The target was a pyruvate carboxyltransferase domain-containing protein, and the sequence used may represent only one domain of it. The site combined a pocket lined by aromatic and polar side chains with the helices and loops around its rim. The binder was an 86-residue minibinder. All structures, and all changes in binding, came from a computational model assessing predicted interfaces, not from measurement.

Target sequence: MTGLPMAFPLEGLPARVRIHEVGPRDGLQNEQATVPVEVKAEFIRRLAAAGLDTIEATSFVHPKWVPQLADAEELYPRLAGQVPDGVRLPVLVPNARGLERASALGAREVAVFASVTESFAKANLNRTVDEALEMFAPVVARARQEGMAVRGYLSMCFGDPWEGPVPVAQVVRVCRELAAMGCAELSLGDTIGVATPGHVHALLAALEEAGLSERRGGPRLAVHFHDTYGQALANTLAALRQGVTTVDASAGGLGGCPYAKSATGNLATEDLVWMLDGLGIETGVDLGRLVSTSLWMAERLGRPSPSRTVRALAGTEATASGTADAQQAPRTTRAPRTQHAQDSQDSPDLKEQ

Starting binder: MTGERKFEILLDLIEEWLEKGLLKAVRFINFDHPPLPPEGLVPVEYQFASDDPDDDEVQSVIVYFENEEILEKFKEEFEKLIKEEE

Co-folded model of the target and the binder:
């Protein structure tokens, strides 16, 4: 659709947003179908060609725990020379062992992850919140000593499935600890997708008051919303109004639990780009190329993209191809038409896993 | 027996019980995508260590049942399978 969305800027929003693309790591890690390393490398190349300059490439987690990402040592070296210089390829490290593996491959950006809640820290790390922070402190120190940039993810910032409500003050405390150990960027996770715009405002206001924002000389803040209850775009707009300029998103809306039919997953990068284009905010992303990339990946995963933008634009292309008469035949450069995860021990009809 | 082997045994038991319709849900915990808890089901949580003593990463699995009686039978069968392998 030529000329859409029309741009109508709002005052008080940033002129540019950096999209932290998590599709290749977060988006793929729980996919049941094993995605070949060649397909992952091509996915990352296509994402970079679409204009994404920060692409979370993989994770150095234990191969048995996340089989989809067991190819990290093969994938990461393949990316050299395949993406433009200046494309950042951060990787997740779960502990000192993971950092050693990432360092051996020349990683320059790593991410660690904390939980705001005791229940999730126990389940995810077999640690209390404070024990996890103690474990990550030397990991962050080592990464920084080696010249790496470090991102701290915070899970459960807006609610926890075991504990329910999560106090804003607890999120502020964990952010302070991660900043103090040397995380230059903090990603505020709505891990179960329960955040609403007022909650996002309150948390960011509390972080600002605590000096934990870039404009206060603190860490850069990013937001990592899941769309479980359809709030991710509204929450992102609320975050932008509060001065956040980095937004985590997943191409095609990859991620979440594929076993449950609930709409749990990352904010779709295409849905985000549509909104940001309508606000006149620069992203560097070519939406047509991004949609084509997500359709390409959806075919390899054997399931349609959950992104509403991908679905709408694919339907528009199909309609134009199938029903347009010769007078209406486009002279346009339409987007081309056009993968695993968790191999999925919790589905009896899976072939591999 | 190793933690990774116990994990494999649990996965085999989960697959069997899913085929029989005895499980209601299974959740694998990882650092950015914890499952939403199913309403009205009773959970059991298992946690497994790496075989590498220098790798402190763990894997948690939550299994959901209709009631406590079914849950206890699953726990008993898992322990039996562990003992038989030992």
């Amino acid at each position: 659709m030529t000329g859409l969305p029309m741009a109508f800027p709002l005052e008080g929003l940033p002129a540019r947003v950096r999209i932290h693309e998590v599709g290749p790591r977060d988006g793929l890690q729980n996919e049941q179908a094993t995605v070949p390393v060649e397909v992952k490398a091509e996915f990352i190349r296509r994402l970079a060609a679409a204009g994404l300059d920060t692409i979370e490439a993989t994770s150095f987690v234990h191969p048995k725990w996340v089989p989809q990402l067991a190819d990290a040592e093969e994938l990461y070296p393949r990316l050299a020379g395949q993406v433009p210089d200046g494309v950042r390829l951060p990787v997740l490290v779960p502990n000192a062992r993971g950092l050693e593996r990432a360092s051996a491959l020349g990683a320059r950006e790593v991410a660690v992850f904390a939980s705001v809640t005791e229940s999730f820290a126990k389940a995810n790390l077999n640690r209390t919140v404070d024990e996890a922070l103690e474990m990550f402190a030397p990991v962050v120190a080592r990464a920084r000593q080696e010249g790496m940039a470090v991102r701290g993810y915070l899970s459960m910032c807006f609610g926890d499935p075991w504990e329910g409500p999560v106090p804003v003050a607890q999120v502020v405390r964990v952010c302070r600890e991660l900043a103090a150990m040397g995380c230059a960027e903090l990603s505020l996770g709505d891990t179960i997708g329960v955040a609403t715009p007022g909650h996002v405002h309150a948390l960011l206001a509390a972080l600002e008051e605590a000096g934990l924002s870039e404009r206060r000389g603190g860490p850069r803040l990013a937001v990592h919303f899941h769309d479980t209850y359809g709030q991710a775009l509204a929450n992102t707009l609320a975050a932008l109004r509060q001065g956040v300029t980095t937004v985590d998103a997943s191409a095609g809306g990859l991620g979440g639990c594929p076993y449950a039919k609930s709409a749990t997953g990352n904010l779709a990068t295409e849905d985000l780009v549509w909104m940001l284009d309508g606000l006149g905010i620069e992203t560097g992303v070519d939406l047509g190329r991004l949609v084509s990339t997500s359709l390409w990946m959806a075919e390899r995963l054997g399931r349609p993209s959950p992104s509403r933008t991908v679905r709408a634009l694919a339907g528009t292309e199909a309609t134009a191809s199938g029903t347009a008469d010769a007078q209406q035949a486009p002279r346009t450069t339409r987007a081309p038409r056009t993968q695993h995860a968790q191999d999925s021990q919790d589905s009896p009809d899976l072939k591999e896993q | 027996m190793t933690g990774e082997r116990k994990f494999e045994i649990l996965l085999d038991l989960i697959e069997e019980w899913l085929e029989k319709g005895l499980l209601k849900a299974v959740r694998f915990i990882n650092f950015d995508h914890p499952p939403l808890p199913p309403e009205g089901l009773v959970p059991v949580e298992y946690q497994f260590a790496s075989d590498d003593p220098d790798d402190d990463e763990v894997q948690s699995v939550i299994v959901y049942f209709e009631n406590e009686e079914i849950l206890e039978k699953f726990k008993e069968e898992f322990e039996k399978l562990i003992k038989e392998e030992e």

The starting binder served as the baseline until a variant outranked it. The first variant, F7→L/E57→Q, ranked about level with it and was not kept. In the binder's first helix, leucine lay against target W65 as phenylalanine had. At loop position 57, glutamine preserved the hydrogen bonds to target H62 and W65, though it stopped packing on W65 as the pose shifted. The negative charge there appeared dispensable.

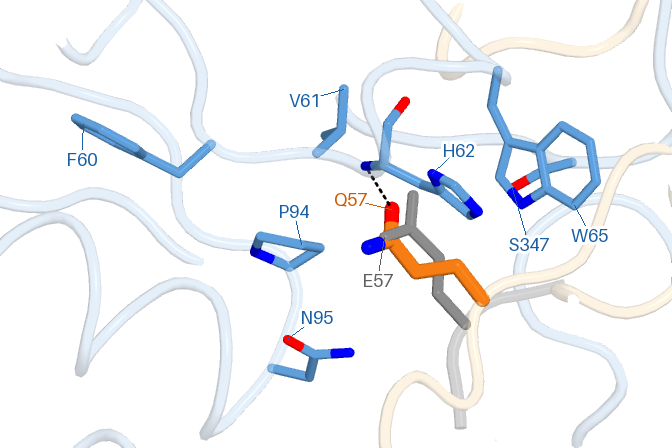
E57→Q near target V61, H62, W65 and P94, with the old side chain gray, the new one orange and target residues blue. The close-ups each come from a single predicted structure, whose polar contacts are dashed; some don't hold up in repeat predictions, and the text doesn't count them.

F28→W/F31→L/E57→N ranked far lower, and the model could not place the binder with confidence. Binder F28, in the first strand, had made no consistent contact, but loop residue F31 had rested against target R25, L92 and F113. Losing that ring or shortening residue 57 could have mattered, as could the bulkier tryptophan; the three effects could not be separated.

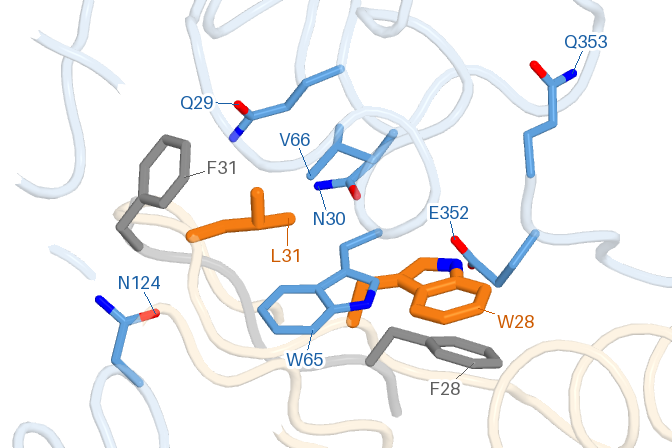
F31→L and F28→W with target Q29, N30, W65, V66 and N124.

With F31→I/D54→E, predicted binding was again much weaker, and no reliable complex emerged. Binder D54, in a loop, had only grazed target R97, so suspicion fell more on position 31, where a branched isoleucine would fit differently from a flat ring. That replacement was not tested alone, however.

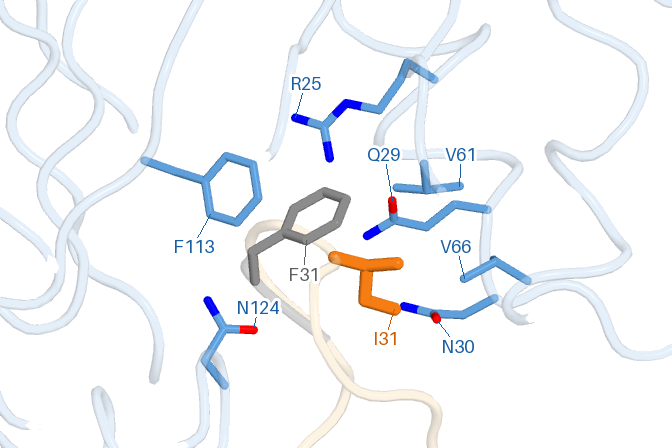
F31→I among target R25, Q29, F113 and N124.

I29→F/D32→L/P37→W, all in the binder loop carrying F31, came out behind in the prediction. The pose moved, with F29 exchanging target N124 for F120 and W37 reaching W162 as well as P161. Leucine removed D32's unfavorable proximity to target D26, but also its salt bridge to R25, and made only a backbone hydrogen bond to D349. Burying a greasy side chain near those charges may have outweighed the added packing.

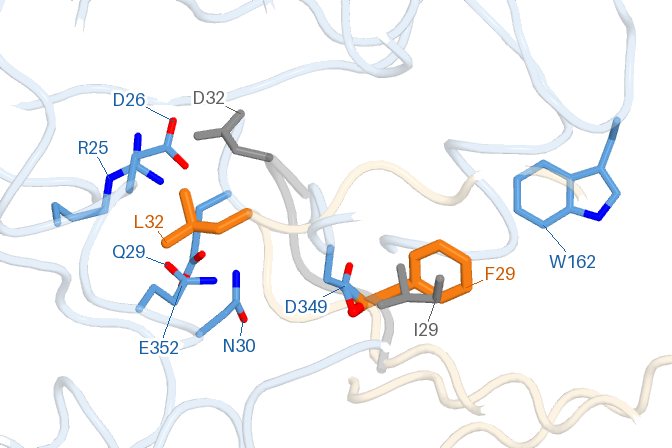
D32→L and I29→F with target R25, D26, W162 and D349.

E8→D/A49→I left the ranking essentially unchanged, and the baseline stayed. The shorter acid in the first helix still formed a salt bridge with target K64, while isoleucine only brushed target W65, as alanine had. Binder Q47 lost its hydrogen bond to target N126 without evident cost.

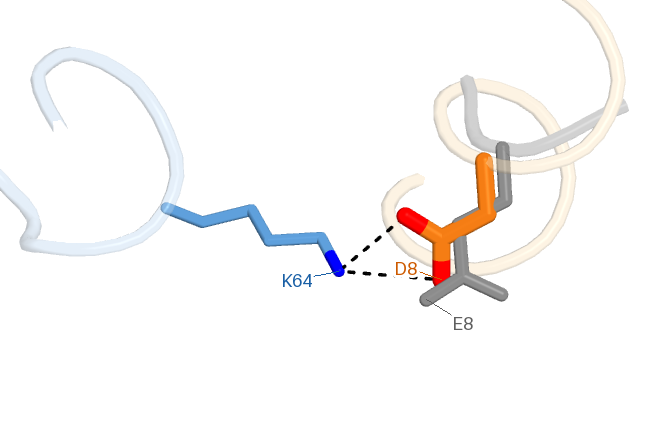
E8→D beside target K64.

On its own, F28→H ranked far below the baseline and gave no trustworthy pose. The contacts did not explain this, since binder F28 had no persistent partner on the target. The phenylalanine may support the binder's own fold or the loop that follows it, a job a more polar ring could do poorly.

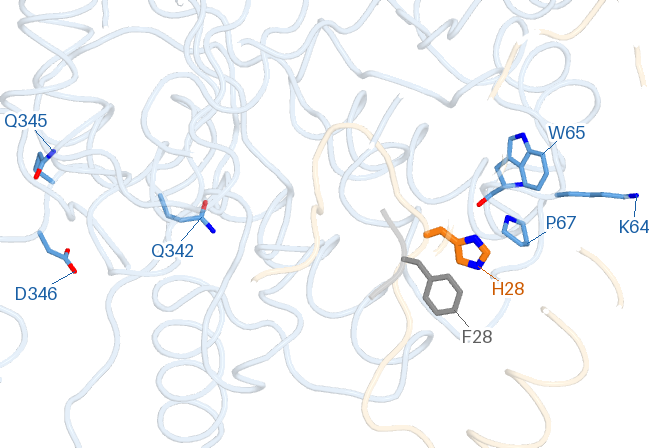
F28→H with target K64, W65, P67 and Q342.

Q59→N also came out far behind in the prediction, with the binder's placement uncertain. Q59, in the binder's third strand, had lain against target W65. Asparagine keeps the amide but is one methylene shorter, so the reach needed to cover that indole was plausibly what mattered.

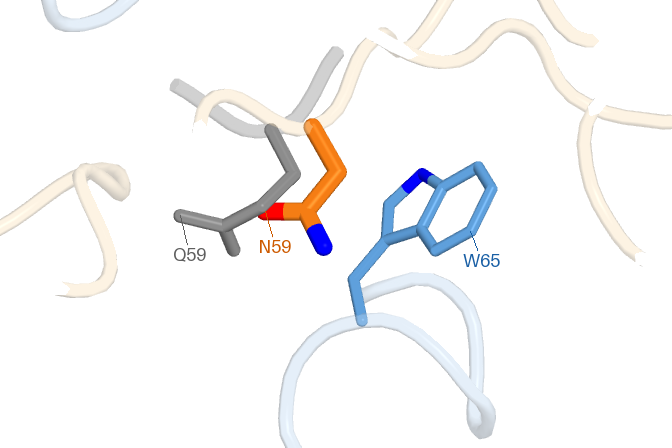
Q59→N beside target W65.

F31→W made no appreciable difference to the ranking and was not adopted. In a shifted pose, the indole packed against target F113 and Y153, giving up phenylalanine's contacts with R25 and L92 and its backbone hydrogen bond to N124. The pocket seemed to accept a larger aromatic ring without rewarding it.

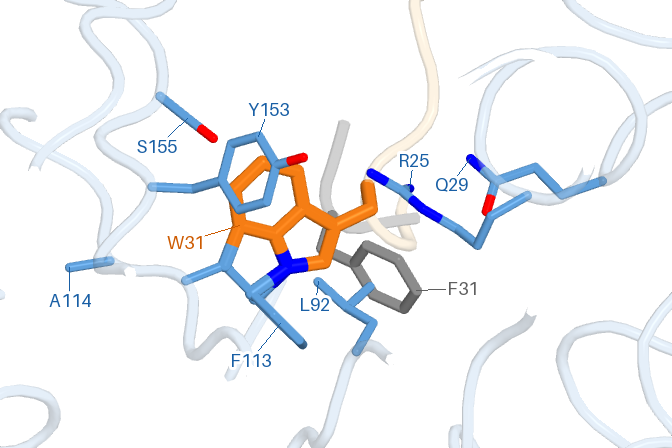
F31→W among target R25, L92, F113 and Y153.

Predicted binding was weaker for I29→V/P37→L. Valine still touched target A123 and N124 but no longer reached W162, and leucine did not maintain proline's contact with target P161. The pose shifted, and binder N30 lost its hydrogen bond to target Q29. Either replacement could have loosened the loop's hold on this hydrophobic edge.

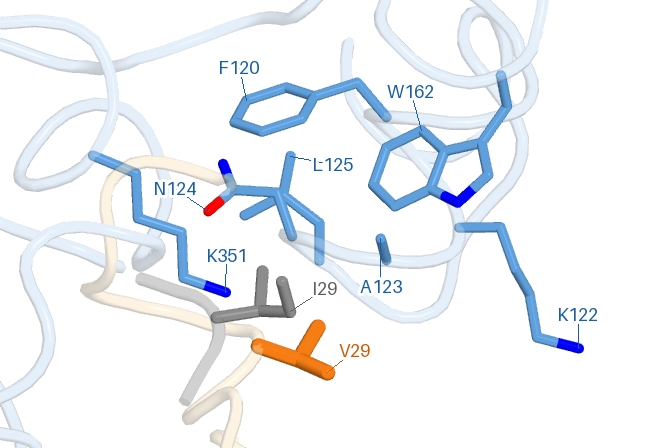
I29→V with target A123, N124 and W162.

H33→Y/F48→Y/A49→W ranked much lower, and the model settled on no convincing arrangement. Binder H33 had sat against target H226, F48 in the second strand against W65, and A49 at the fringe of W65. Every replacement added bulk, so crowding was plausible, but no single one could be blamed.

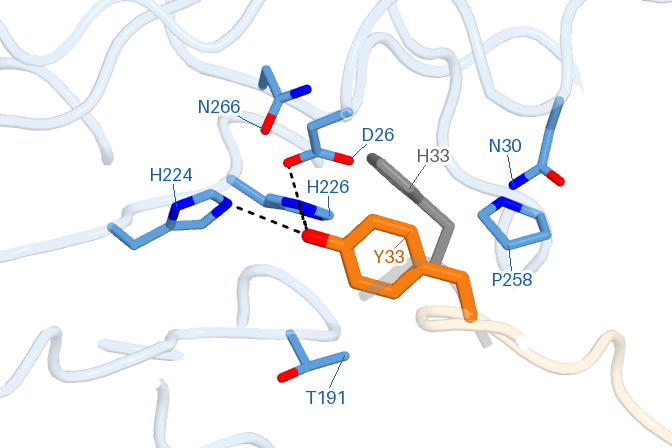
H33→Y with target D26, N30, H224 and H226.

S50→P/S60→T came out ahead in the prediction and became the baseline. At loop position 50, proline traded serine's hydrogen bond to target H62 for packing against both H62 and W65. In the third strand, threonine kept the hydrogen bond to the backbone of target A123, though not the packing, as the pose adjusted. Proline sits well against aromatic rings and threonine favors strands, so either might have helped.

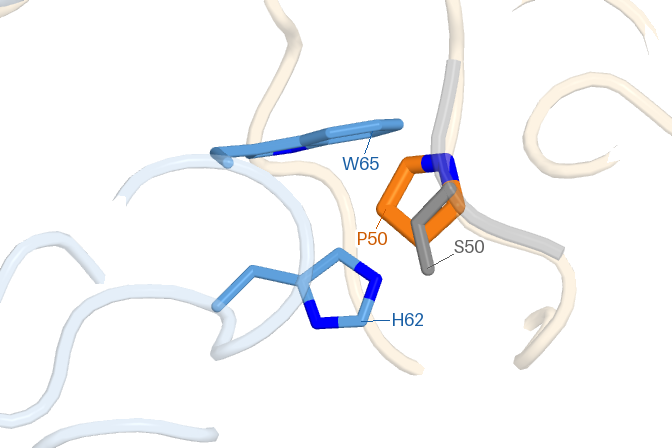
S50→P beside target H62 and W65.

Added to that baseline, P34→A ranked higher and was carried forward. Binder P34 had by then been resting on target T191 and I192; alanine lay against F120 instead, and in the shifted pose binder E45 gained a salt bridge to target K122. Removing the proline ring may have let the loop seat more comfortably.

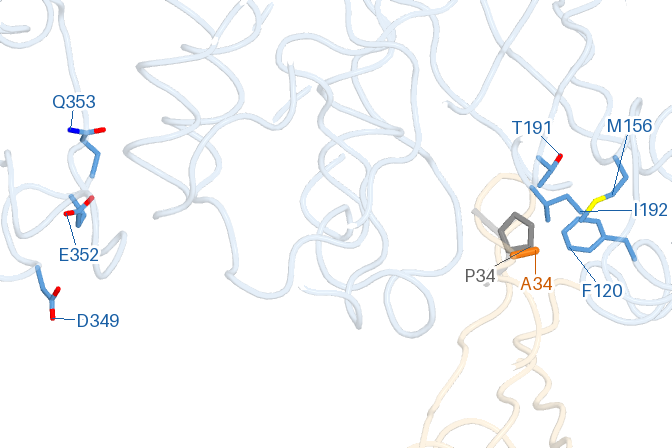
P34→A with target F120, M156, T191 and I192.

V26→A ranked below the new baseline. Valine, in the binder's first strand, had lacked a consistent target contact, whereas alanine made a backbone hydrogen bond to target Y259. The binder moved, gaining contacts that included an E4 salt bridge to target K64, but losing its E45 bridge to K122 and its D55 hydrogen bond to N95. Valine may have been helping to hold the strand in shape.

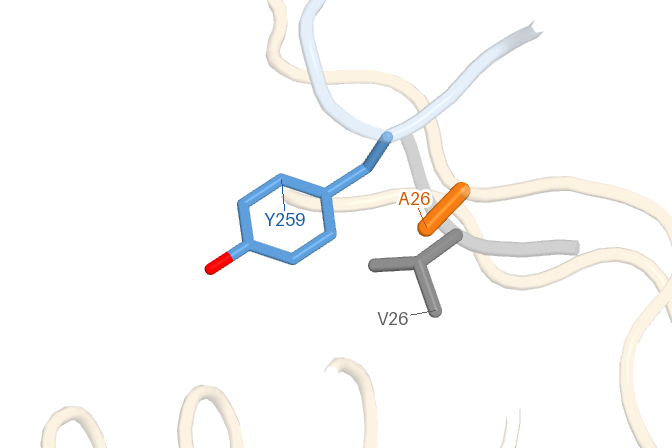
V26→A beside target Y259.

For V58→N, predicted binding was far weaker. This binder loop residue had packed on target L125 and N126, and asparagine retained only N126. As the pose changed, binder F31 also lost target L92, D32 lost Q29 and E45 lost K122. A small hydrophobic contact on the rim seemed to help position the loop in the pocket.

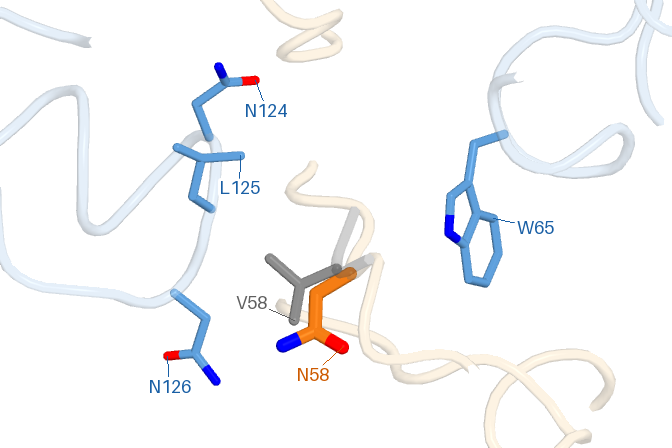
V58→N with target W65, N124, L125 and N126.

F31→R/D55→L came out behind in the prediction. Arginine left the pocket formed by target R25, L92, F113 and Y153 and lay by N30, W65 and V66, while binder D32 lost its salt bridge to R25. A positive charge probably suited a pocket already containing arginine poorly. Leucine at loop position 55 packed on target H62 and R97 but gave up the hydrogen bond to N95, which may also have contributed.

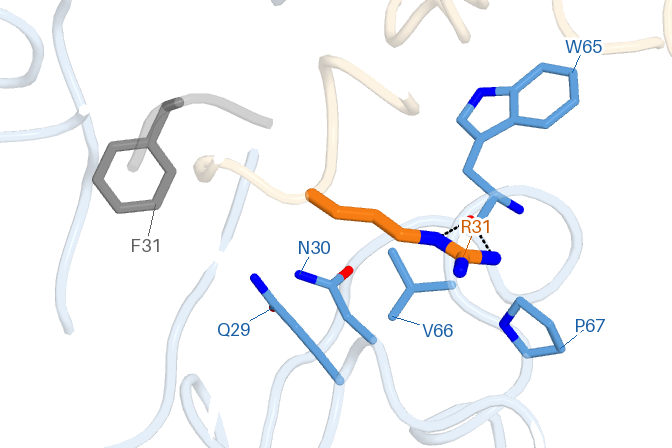
F31→R with target Q29, N30, W65 and V66, the old binder laid onto the new pose.

A25→E/P35→G/E45→R ranked higher and became the baseline. The new side chains and the glycine made only glancing contacts: E25, in the first strand, with target S344 and Q345; G35 with P161 and I192; and R45, in the second strand, with A123 and W162. The pose shifted and the salt bridge to target K122 disappeared, so the contacts offered little explanation. Extra loop flexibility from glycine was one possibility.

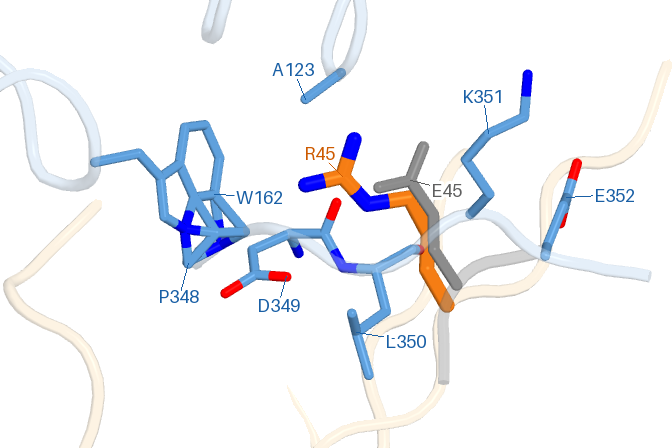
E45→R with target A123, W162 and residues P348 to E352.

Predicted binding weakened with E15→L/V26→A, which was set aside. In the binder's first helix, residue 15 exchanged target T338 for Y259. Alanine 26 again hydrogen-bonded to the Y259 backbone, and binder A34 lost target F120. Both variants containing V26→A had thus shifted toward Y259 and ranked lower, although leucine may have shared the responsibility here.

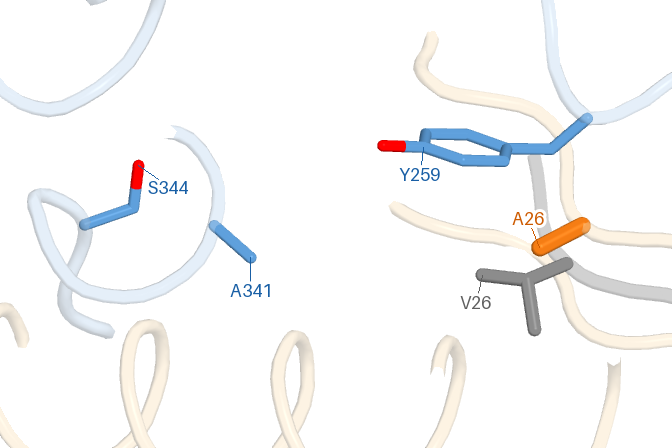
V26→A with target Y259, A341 and S344.

The best design overall carried A25→E/P34→A/P35→G/E45→R/S50→P/S60→T. It ranked far above the starting binder, and its interface was predicted with confidence.

Final binder: MTGERKFEILLDLIEEWLEKGLLKEVRFINFDHAGLPPEGLVPVRYQFAPDDPDDDEVQTVIVYFENEEILEKFKEEFEKLIKEEE

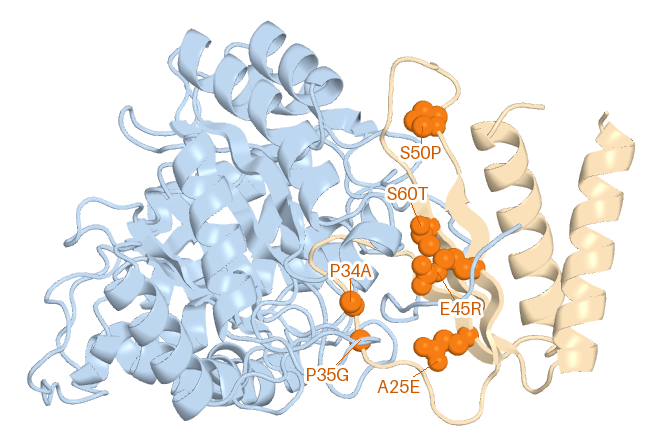
The final complex, with the target pale blue, the binder pale orange and side chains that differ from the start as orange spheres.

Taken together, the predictions favored a binder that anchored a loop in the pocket and gripped its rim. In the pocket, they favored an aromatic ring at binder position 31 against target F113 and Y153. Beside it, the best design retained D32, paired with target R25, and H33, hydrogen-bonded to target D26, Q29 and N30. Alanine was preferred to proline at position 34, against target F120, and variants that replaced binder I29 and P37 ranked lower.

On the rim, target W65 was surrounded by binder F7, F48, P50, E57 and Q59. Glutamine's length appeared important at 59, whereas position 57 tolerated a neutral amide of similar size. The predictions also favored hydrophobic V58 against target L125, and accepted either acid at position 8 opposite target K64. Throughout the improvements, the binder kept a hydroxyl at 60 for the target A123 backbone, and D55 and D56 facing target N95 and R127.

The changes to avoid, by these predictions, were asparagine at 58 or 59, histidine at 28 and alanine at 26, and probably aliphatic or positively charged residues at 31. Positions 26 and 28 were sensitive despite making little contact with the target, which suggested that the residues supporting the loop deserved as much care as those at its tip.